Side-chain replacements in a minibinder for a PemK/MazF family toxin

The target was a type II toxin-antitoxin system PemK/MazF family toxin from Variovorax, or possibly one domain of it.

Target sequence: MRDRLLDSLRVVLQTSVEIAACQIASIPPKGDDVAVLDIGRNRTVVVTLLANIAPTGVVHQGVLAHHRMIAAKHSRKKCLLVIPELELHKPSILTPRVVITNMDAALLRASLEHMVHH

Starting binder sequence: SEEEQKRFIMGQILRALLRFFREGDDPDQIIRIAAEEARHVGLPRDFADFLREYIPRVEDPDLIRILERLIRVLEA

Predicted complex (target, then binder):
């Protein structure tokens, strides 16, 4: 699943004119963080894969609390949370710096375009 | 259960706090961010009780001091 997400990110970044300056800055070797993206102006997006999120309720709220704290500490860091099992028609914008998507390439693109421009 | 849900949320807040501490972040910033999040999720008093349960497991005196300060902030 991690490698599939990385491949999708590479395709999105190579093919999206809207985010042409965005690039993969690093690839953490293990864990839920799949990539760190440079989105210009000394800002980054950490892409986190939450493949084992089962219930949409409490686990979701606790994970959101955790990532809100990370985003609050690092004013130049944004978080893209990828939940493969979540059915979405558009990105879920929780805060200006925390966005939820699934594995769909169009949603990944829309999420990153939002995060670069806001 | 509702209690299990609360403890999971508080555990996730604590995990972020511990990460910030290990990264050498400013104690005042750690306390402010953790307290703000606990209030945001509606659990400041529960989180203070949760931290009291956790502190006996802590060996680092600097971390103990931060957690004790955080409890006071949560209960103010």
């Amino acid at each position: 699943m991690r490698d599939r997400l990385l491949d999708s990110l590479r395709v999105v970044l190579q093919t999206s004119v809207e985010i042409a300056a965005c690039q993969i800055a690093s690839i953490p070797p293990k864990g839920d963080d799949v990539a760190v993206l440079d989105i210009g102006r000394n800002r980054t997006v950490v892409v986190t894969l939450l493949a084992n999120i089962a219930p949409t309720g409490v686990v979701h709220q606790g994970v959101l609390a955790h990532h809100r704290m990370i985003a609050a500490k690092h004013s130049r860091k944004k978080c893209l949370l990828v939940i493969p099992e979540l059915e979405l028609h558009k990105p879920s914008i929780l805060t200006p710096r925390v966005v939820i998507t699934n594995m769909d390439a169009a949603l990944l693109r829309a999420s990153l375009e939002h995060m670069v421009h806001h | 259960s509702e209690e299990e849900q609360k403890r999971f949320i508080m555990g996730q807040i604590l995990r972020a706090l511990l990460r910030f501490f290990r990264e050498g972040d400013d104690p005042d910033q750690i306390i402010r961010i953790a307290a703000e999040e606990a209030r945001h999720v509606g659990l400041p008093r529960d989180f203070a009780d949760f931290l009291r349960e956790y502190i006996p497991r802590v060996e680092d005196p600097d971390l103990i001091r931060i957690l004790e300060r955080l409890i006071r902030v949560l209960e103010a």

All structures and outcomes described here were predicted by computation, and none was measured in an experiment.

The first mutant changed glutamine 5 to histidine and isoleucine 13 to methionine in the binder's first helix, and the modelled interaction got stronger. Gln5 had made no steady contact, whereas His5 lay against target His60 and formed hydrogen bonds with that residue and Gln61. Met13 rested on target Met69, as the isoleucine had. The new polar contacts offered a plausible explanation, but the flexible methionine could also have contributed. Both replacements were kept, and this mutant became the incumbent, the design to beat.

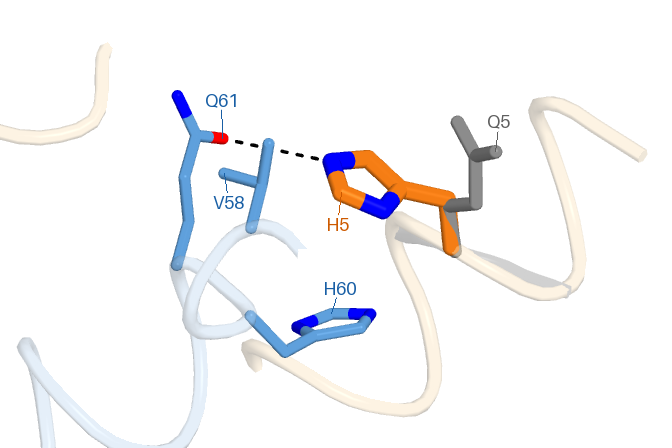
Glutamine 5 to histidine near target Val58, His60 and Gln61, with the old side chain gray, the new one orange and target residues blue. Dashes in these pictures mark polar contacts in a single prediction; the text goes by what most predictions agree on, which may be fewer bonds.

Changing glutamate 23 to tryptophan, late in the first helix, made the design less likely to bind, by the model. The glutamate had formed a salt bridge with target Lys73, while the indole ring lay against target His74 and Lys77 instead. Binder Gln29 also lost a hydrogen bond to the Lys73 backbone. The new packing apparently did not repay these losses, even though binder Arg19 no longer sat near the like charge of Lys77. The incumbent stayed.

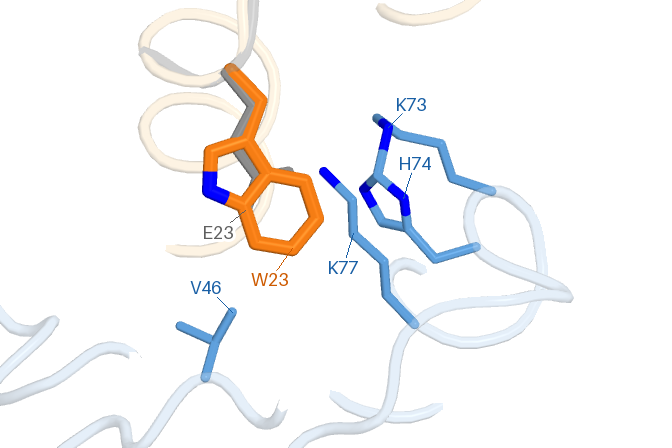
Glutamate 23 to tryptophan near target Lys73, His74 and Lys77, with the old binder overlaid on the new pose.

With alanine 34 changed to leucine in the second helix, predicted binding became much less likely. The alanine had only grazed target Met69, and the leucine mutant could not be placed reliably on the target. The site may have lacked room for a larger side chain. The replacement was dropped.

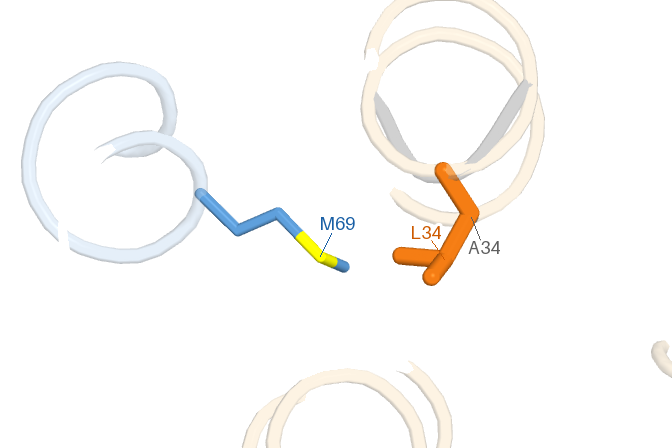
Alanine 34 to leucine beside target Met69, superimposed on the earlier design's pose.

A mutant with phenylalanine 20 changed to valine had a far weaker modelled interaction and was discarded. From the first helix, the aromatic ring had covered target Met69, Ile70 and Lys73, but with valine no dependable complex emerged. Valine is short and branches next to the backbone, so it may have both left a gap and destabilized the helix.

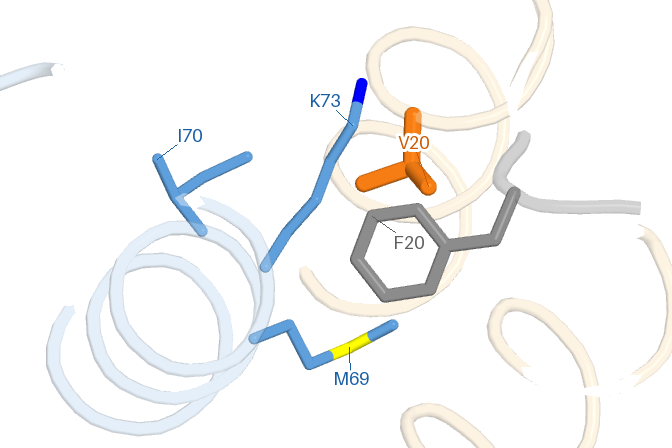
Phenylalanine 20 to valine with target Met69, Ile70 and Lys73.

Changing glutamate 37 to proline left the design far less likely to bind, by the model, and the incumbent stood. This glutamate in the second helix had lain against target Ala65, Arg68 and Met69 and formed a salt bridge with Arg68. The mutant had no trustworthy binding geometry. Proline removed the charge and, lacking a backbone amide hydrogen, probably disturbed the helix too.

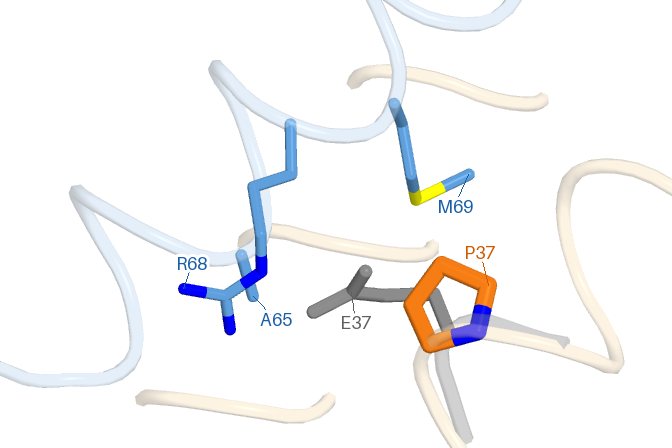
Glutamate 37 to proline near target Ala65, Arg68 and Met69, mapped onto the earlier design's pose.

The modelled interaction weakened when phenylalanine 20 was changed to histidine. The imidazole still met target Ile70 and Lys73, but exchanged packing on Met69 for a hydrogen bond to its backbone, while binder Ala16 gained contact with Ile70. A polar ring seemed a poorer match for this largely nonpolar patch, although it cost less than valine had. It was not retained.

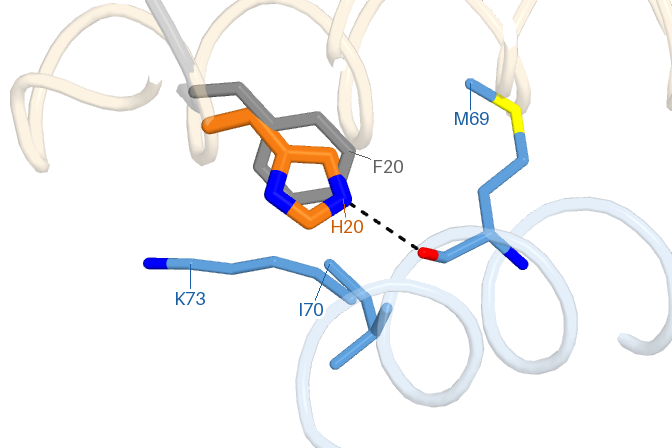
Phenylalanine 20 to histidine beside target Met69, Ile70 and Lys73.

The next mutant combined glutamine 12 to leucine with phenylalanine 20 to methionine, and was more likely to bind, by the model. In the first helix, Gln12 had touched target Gly62 and made a backbone hydrogen bond with His66. Leu12 instead nestled against Ile53, Gly62 and Val63, a surface suited to a hydrocarbon side chain. Binder Phe8 gained target Ile53 and Thr56, binder His5 gained Val58, and both left His60. Met20 only brushed target Met69 and Ile70, so extensive contact there was evidently dispensable. Packing around Leu12 seemed the likelier source of the gain, but neither replacement was tried alone. Both passed into the new incumbent.

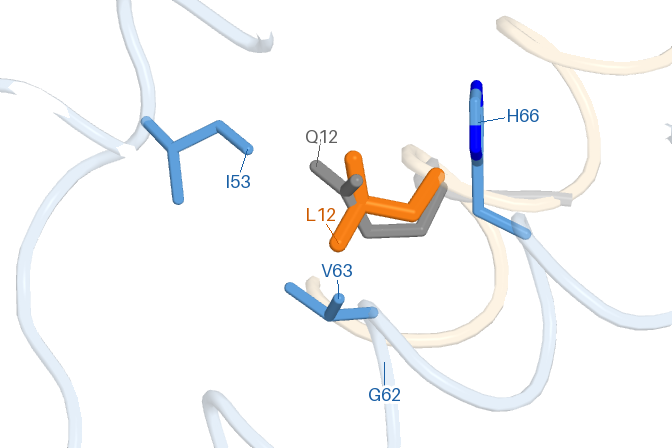
Glutamine 12 to leucine among target Ile53, Gly62, Val63 and His66, with the old binder overlaid on the new pose.

Phenylalanine 8 to tryptophan, in the first helix, greatly weakened the modelled interaction and was rejected. Phe8 had fitted among target Ile53, Thr56, Val58, Val59 and Gly62, and the larger indole lost Thr56 and Gly62. Farther away, binder Arg15 came off target His66 and binder Gln29 came off Lys73. This suggested a site sensitive to shape, where a poor fit could unsettle distant contacts.

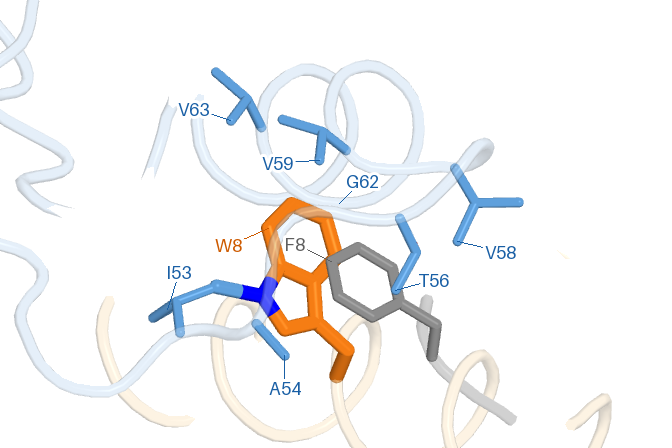
Phenylalanine 8 to tryptophan among target Ile53, Thr56, Val58, Val59 and Gly62.

When phenylalanine 8 was changed to leucine and glutamine 29 to glutamate, the predicted likelihood of binding fell steeply. Leu8 reached only target Ile53 and Val59, and binder Arg15 again lost target His66. In the second helix, Glu29 made a salt bridge with target Lys73, where the glutamine had simply packed. Incomplete filling of the Phe8 site was a reasonable suspect, though the effects could not be separated. Neither replacement was kept.

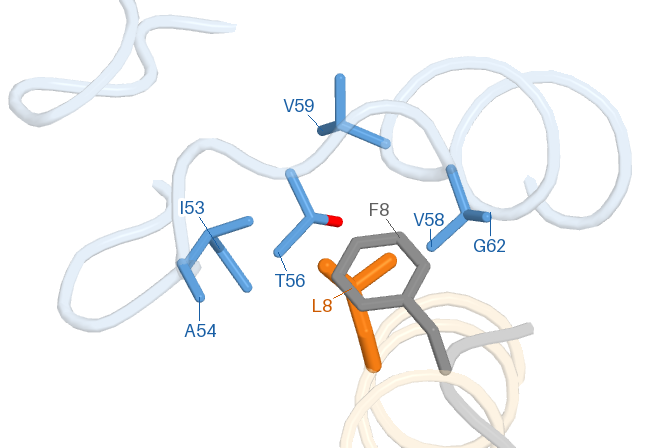
Phenylalanine 8 to leucine near target Ile53, Thr56, Val58, Val59 and Gly62.

Alanine 16 to serine together with glutamate 37 to leucine gave a design much less likely to bind, by the model. Ala16, in the first helix, had been tucked against target His66, Met69 and Ile70, and Glu37 had paired with target Arg68. No reliable complex was found. Burying a hydroxyl or losing the salt bridge could each have been costly, and the pair was set aside.

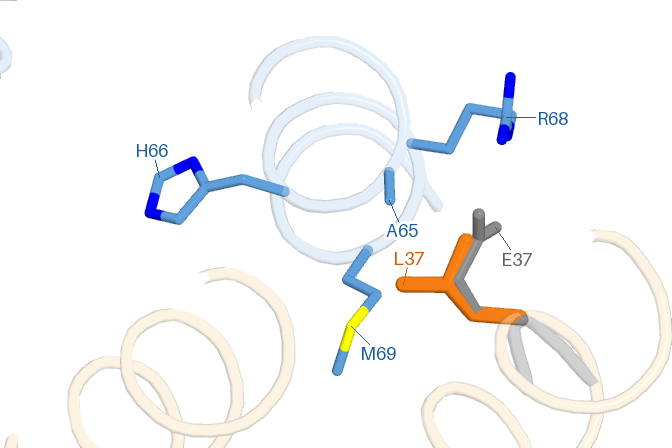
Glutamate 37 to leucine near target Ala65, Arg68 and Met69, superimposed on the earlier design's pose.

Replacement of arginine 15 with histidine made the modelled interaction far weaker. From the first helix, the arginine had lain along target His66 and hydrogen-bonded to the backbone of Ala51 in a target loop. The mutant's placement was uncertain, perhaps because histidine was too short to span that distance. Arg15 stayed.

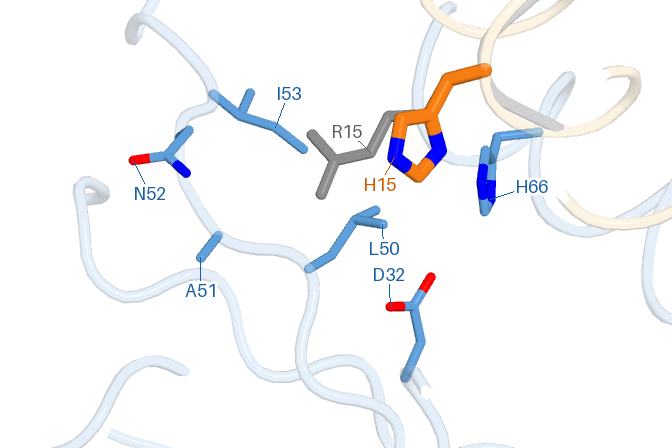
Arginine 15 to histidine near target Ala51 and His66, mapped onto the earlier design's pose.

A mutant carrying alanine 16 to glycine and arginine 19 to histidine, both in the first helix, was far less likely to bind, by the model. Gly16 scarcely reached target His66, Met69 and Ile70. His19 kept contact with target Ile70, but lost the arginine's packing on Asp32 and its salt bridge with Asp33. Binder residues 5, 8 and 9 shifted along the target loop around Thr56, and binder Arg15 left His66. The missing methyl group, glycine's flexibility and the lost charge could all have mattered. Both replacements were abandoned.

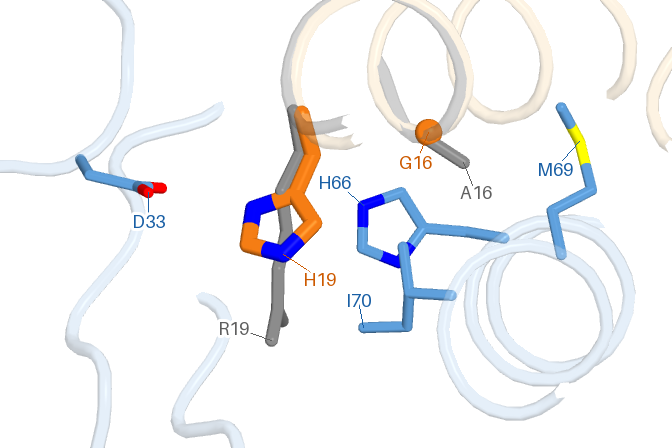
Arginine 19 to histidine and alanine 16 to glycine near target Asp33, His66, Met69 and Ile70, with the old binder overlaid on the new pose.

Glutamate 37 to leucine, made alone, sharply weakened the modelled interaction and was not kept. Once more no credible complex formed. Leucine suits a helix and could in principle pack on target Ala65 and Met69, so the result pointed to the carboxylate's pairing with Arg68. It also showed that the earlier loss with serine 16 could not be blamed on the serine.

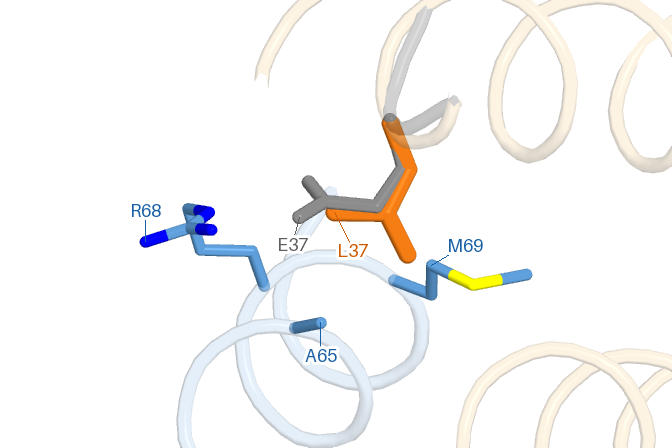
Glutamate 37 to leucine alone beside target Ala65, Arg68 and Met69, placed on the earlier design's pose.

With glutamate 36 changed to asparagine in the second helix, the design became more likely to bind, by the model. Neither residue touched the target steadily, so the contacts did not explain the gain. This mutant became the incumbent.

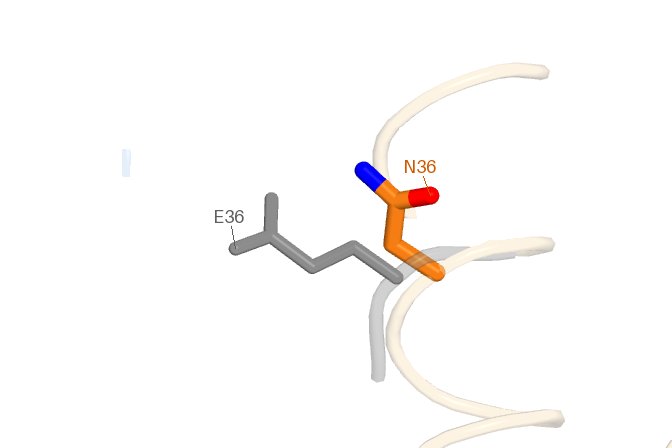
Glutamate 36 to asparagine, with no target residue close enough to be drawn.

Alanine 34 to tyrosine brought a large drop in predicted binding and was discarded. Where alanine had lightly touched target Met69, the aromatic replacement left the binder without a dependable placement. Together with the leucine result, this suggested that bulk here crowded either the interface or the binder's own helices.

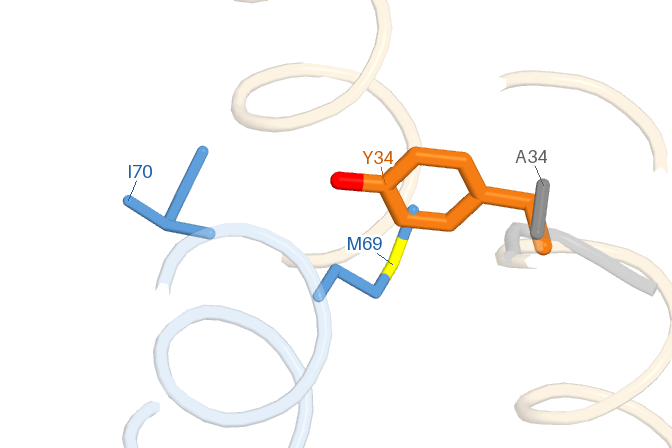
Alanine 34 to tyrosine near target Met69 and Ile70, superimposed on the earlier design's pose.

The modelled interaction was much weaker after alanine 16 was changed to lysine and glutamate 23 to arginine. No convincing complex was obtained. By then Glu23 had no steady target contact, whereas Ala16 still sat against target His66, Met69 and Ile70. A long, charged lysine in that close space was the likelier problem, although Arg23 might also have been repelled by nearby target lysines. The incumbent remained.

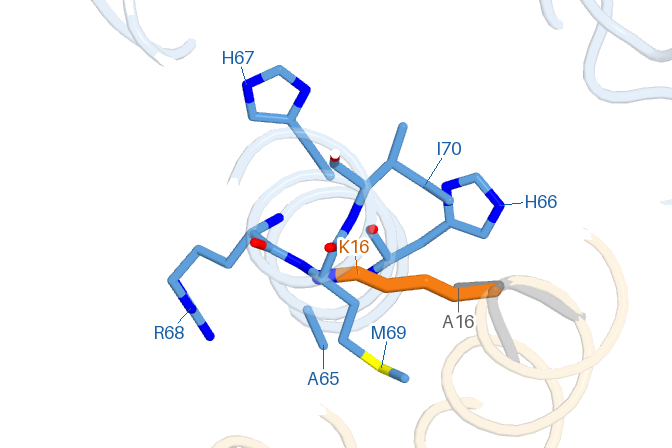
Alanine 16 to lysine near target His66, Met69 and Ile70, mapped onto the earlier design's pose.

Pairing leucine 12 to histidine with arginine 19 to serine made binding far less likely, by the model. His12 kept target Gly62 and Val63 and hydrogen-bonded to His66, but lost Ile53. Ser19 had no salt bridge with target Asp33 and hardly met Ile70. Binder His5 and Phe8 moved away from target Val58 and back to His60, and Phe8 also lost Thr56. The new hydrogen bonds apparently could not make up for the lost packing and charge pairing. Neither replacement was adopted.

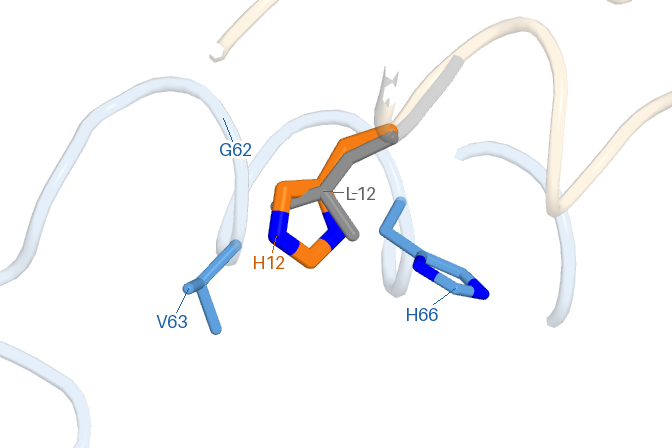
Leucine 12 to histidine with target Gly62, Val63 and His66.

Alanine 34 to serine combined with glutamate 37 to leucine weakened the modelled interaction severely and was rejected. The binder again lacked a reliable position against target Arg68 and Met69. Since Leu37 alone had done the same, the mutant revealed little about serine at position 34.

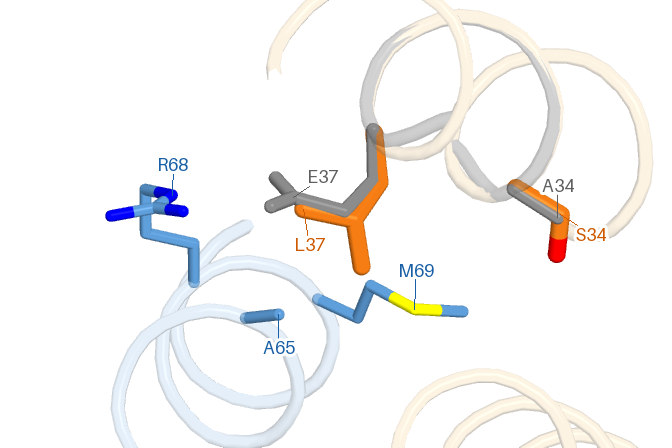
Glutamate 37 to leucine and alanine 34 to serine near target Ala65, Arg68 and Met69, placed on the earlier design's pose.

The best design overall therefore carried glutamine 5 to histidine, glutamine 12 to leucine, isoleucine 13 to methionine, phenylalanine 20 to methionine and glutamate 36 to asparagine. By the model it was far more likely to bind than the starting design, and its interface was predicted with confidence.

Final binder sequence: SEEEHKRFIMGLMLRALLRMFREGDDPDQIIRIAANEARHVGLPRDFADFLREYIPRVEDPDLIRILERLIRVLEA

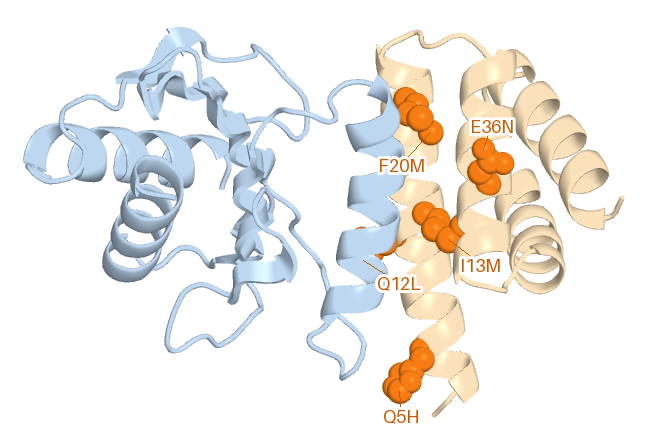
The whole final complex, with the target pale blue, the binder pale orange and side chains that differ from the start as orange spheres.

The predictions favored a binder that laid well-fitted nonpolar side chains along the target helix running from Val59 to Lys73 and the loop before it. Phenylalanine at binder position 8 and leucine at 12 covered the patch around target Ile53 and Gly62, with His5 beside Val58. Binder Met13, Ala16 and Ile33 gathered around target Met69. Charged residues flanked this packing, with binder Glu37 paired to target Arg68, Asp25 to Lys73 and Arg19 to Asp33, while Arg15 reached the Ala51 backbone. Single replacements most clearly supported Phe8, Arg15, Ala34 and Glu37, whereas the case for Leu12, Ala16 and Arg19 rested on paired changes. Asparagine was preferred to glutamate at 36, for no evident reason.

The predictions disfavored bulk at binder position 34 and probably at 16, tryptophan at 8 or 23, valine or histidine at 20, a shorter side chain at 15, and loss of the acid at 37. New hydrogen bonds or salt bridges did not rescue mutants that gave up established packing.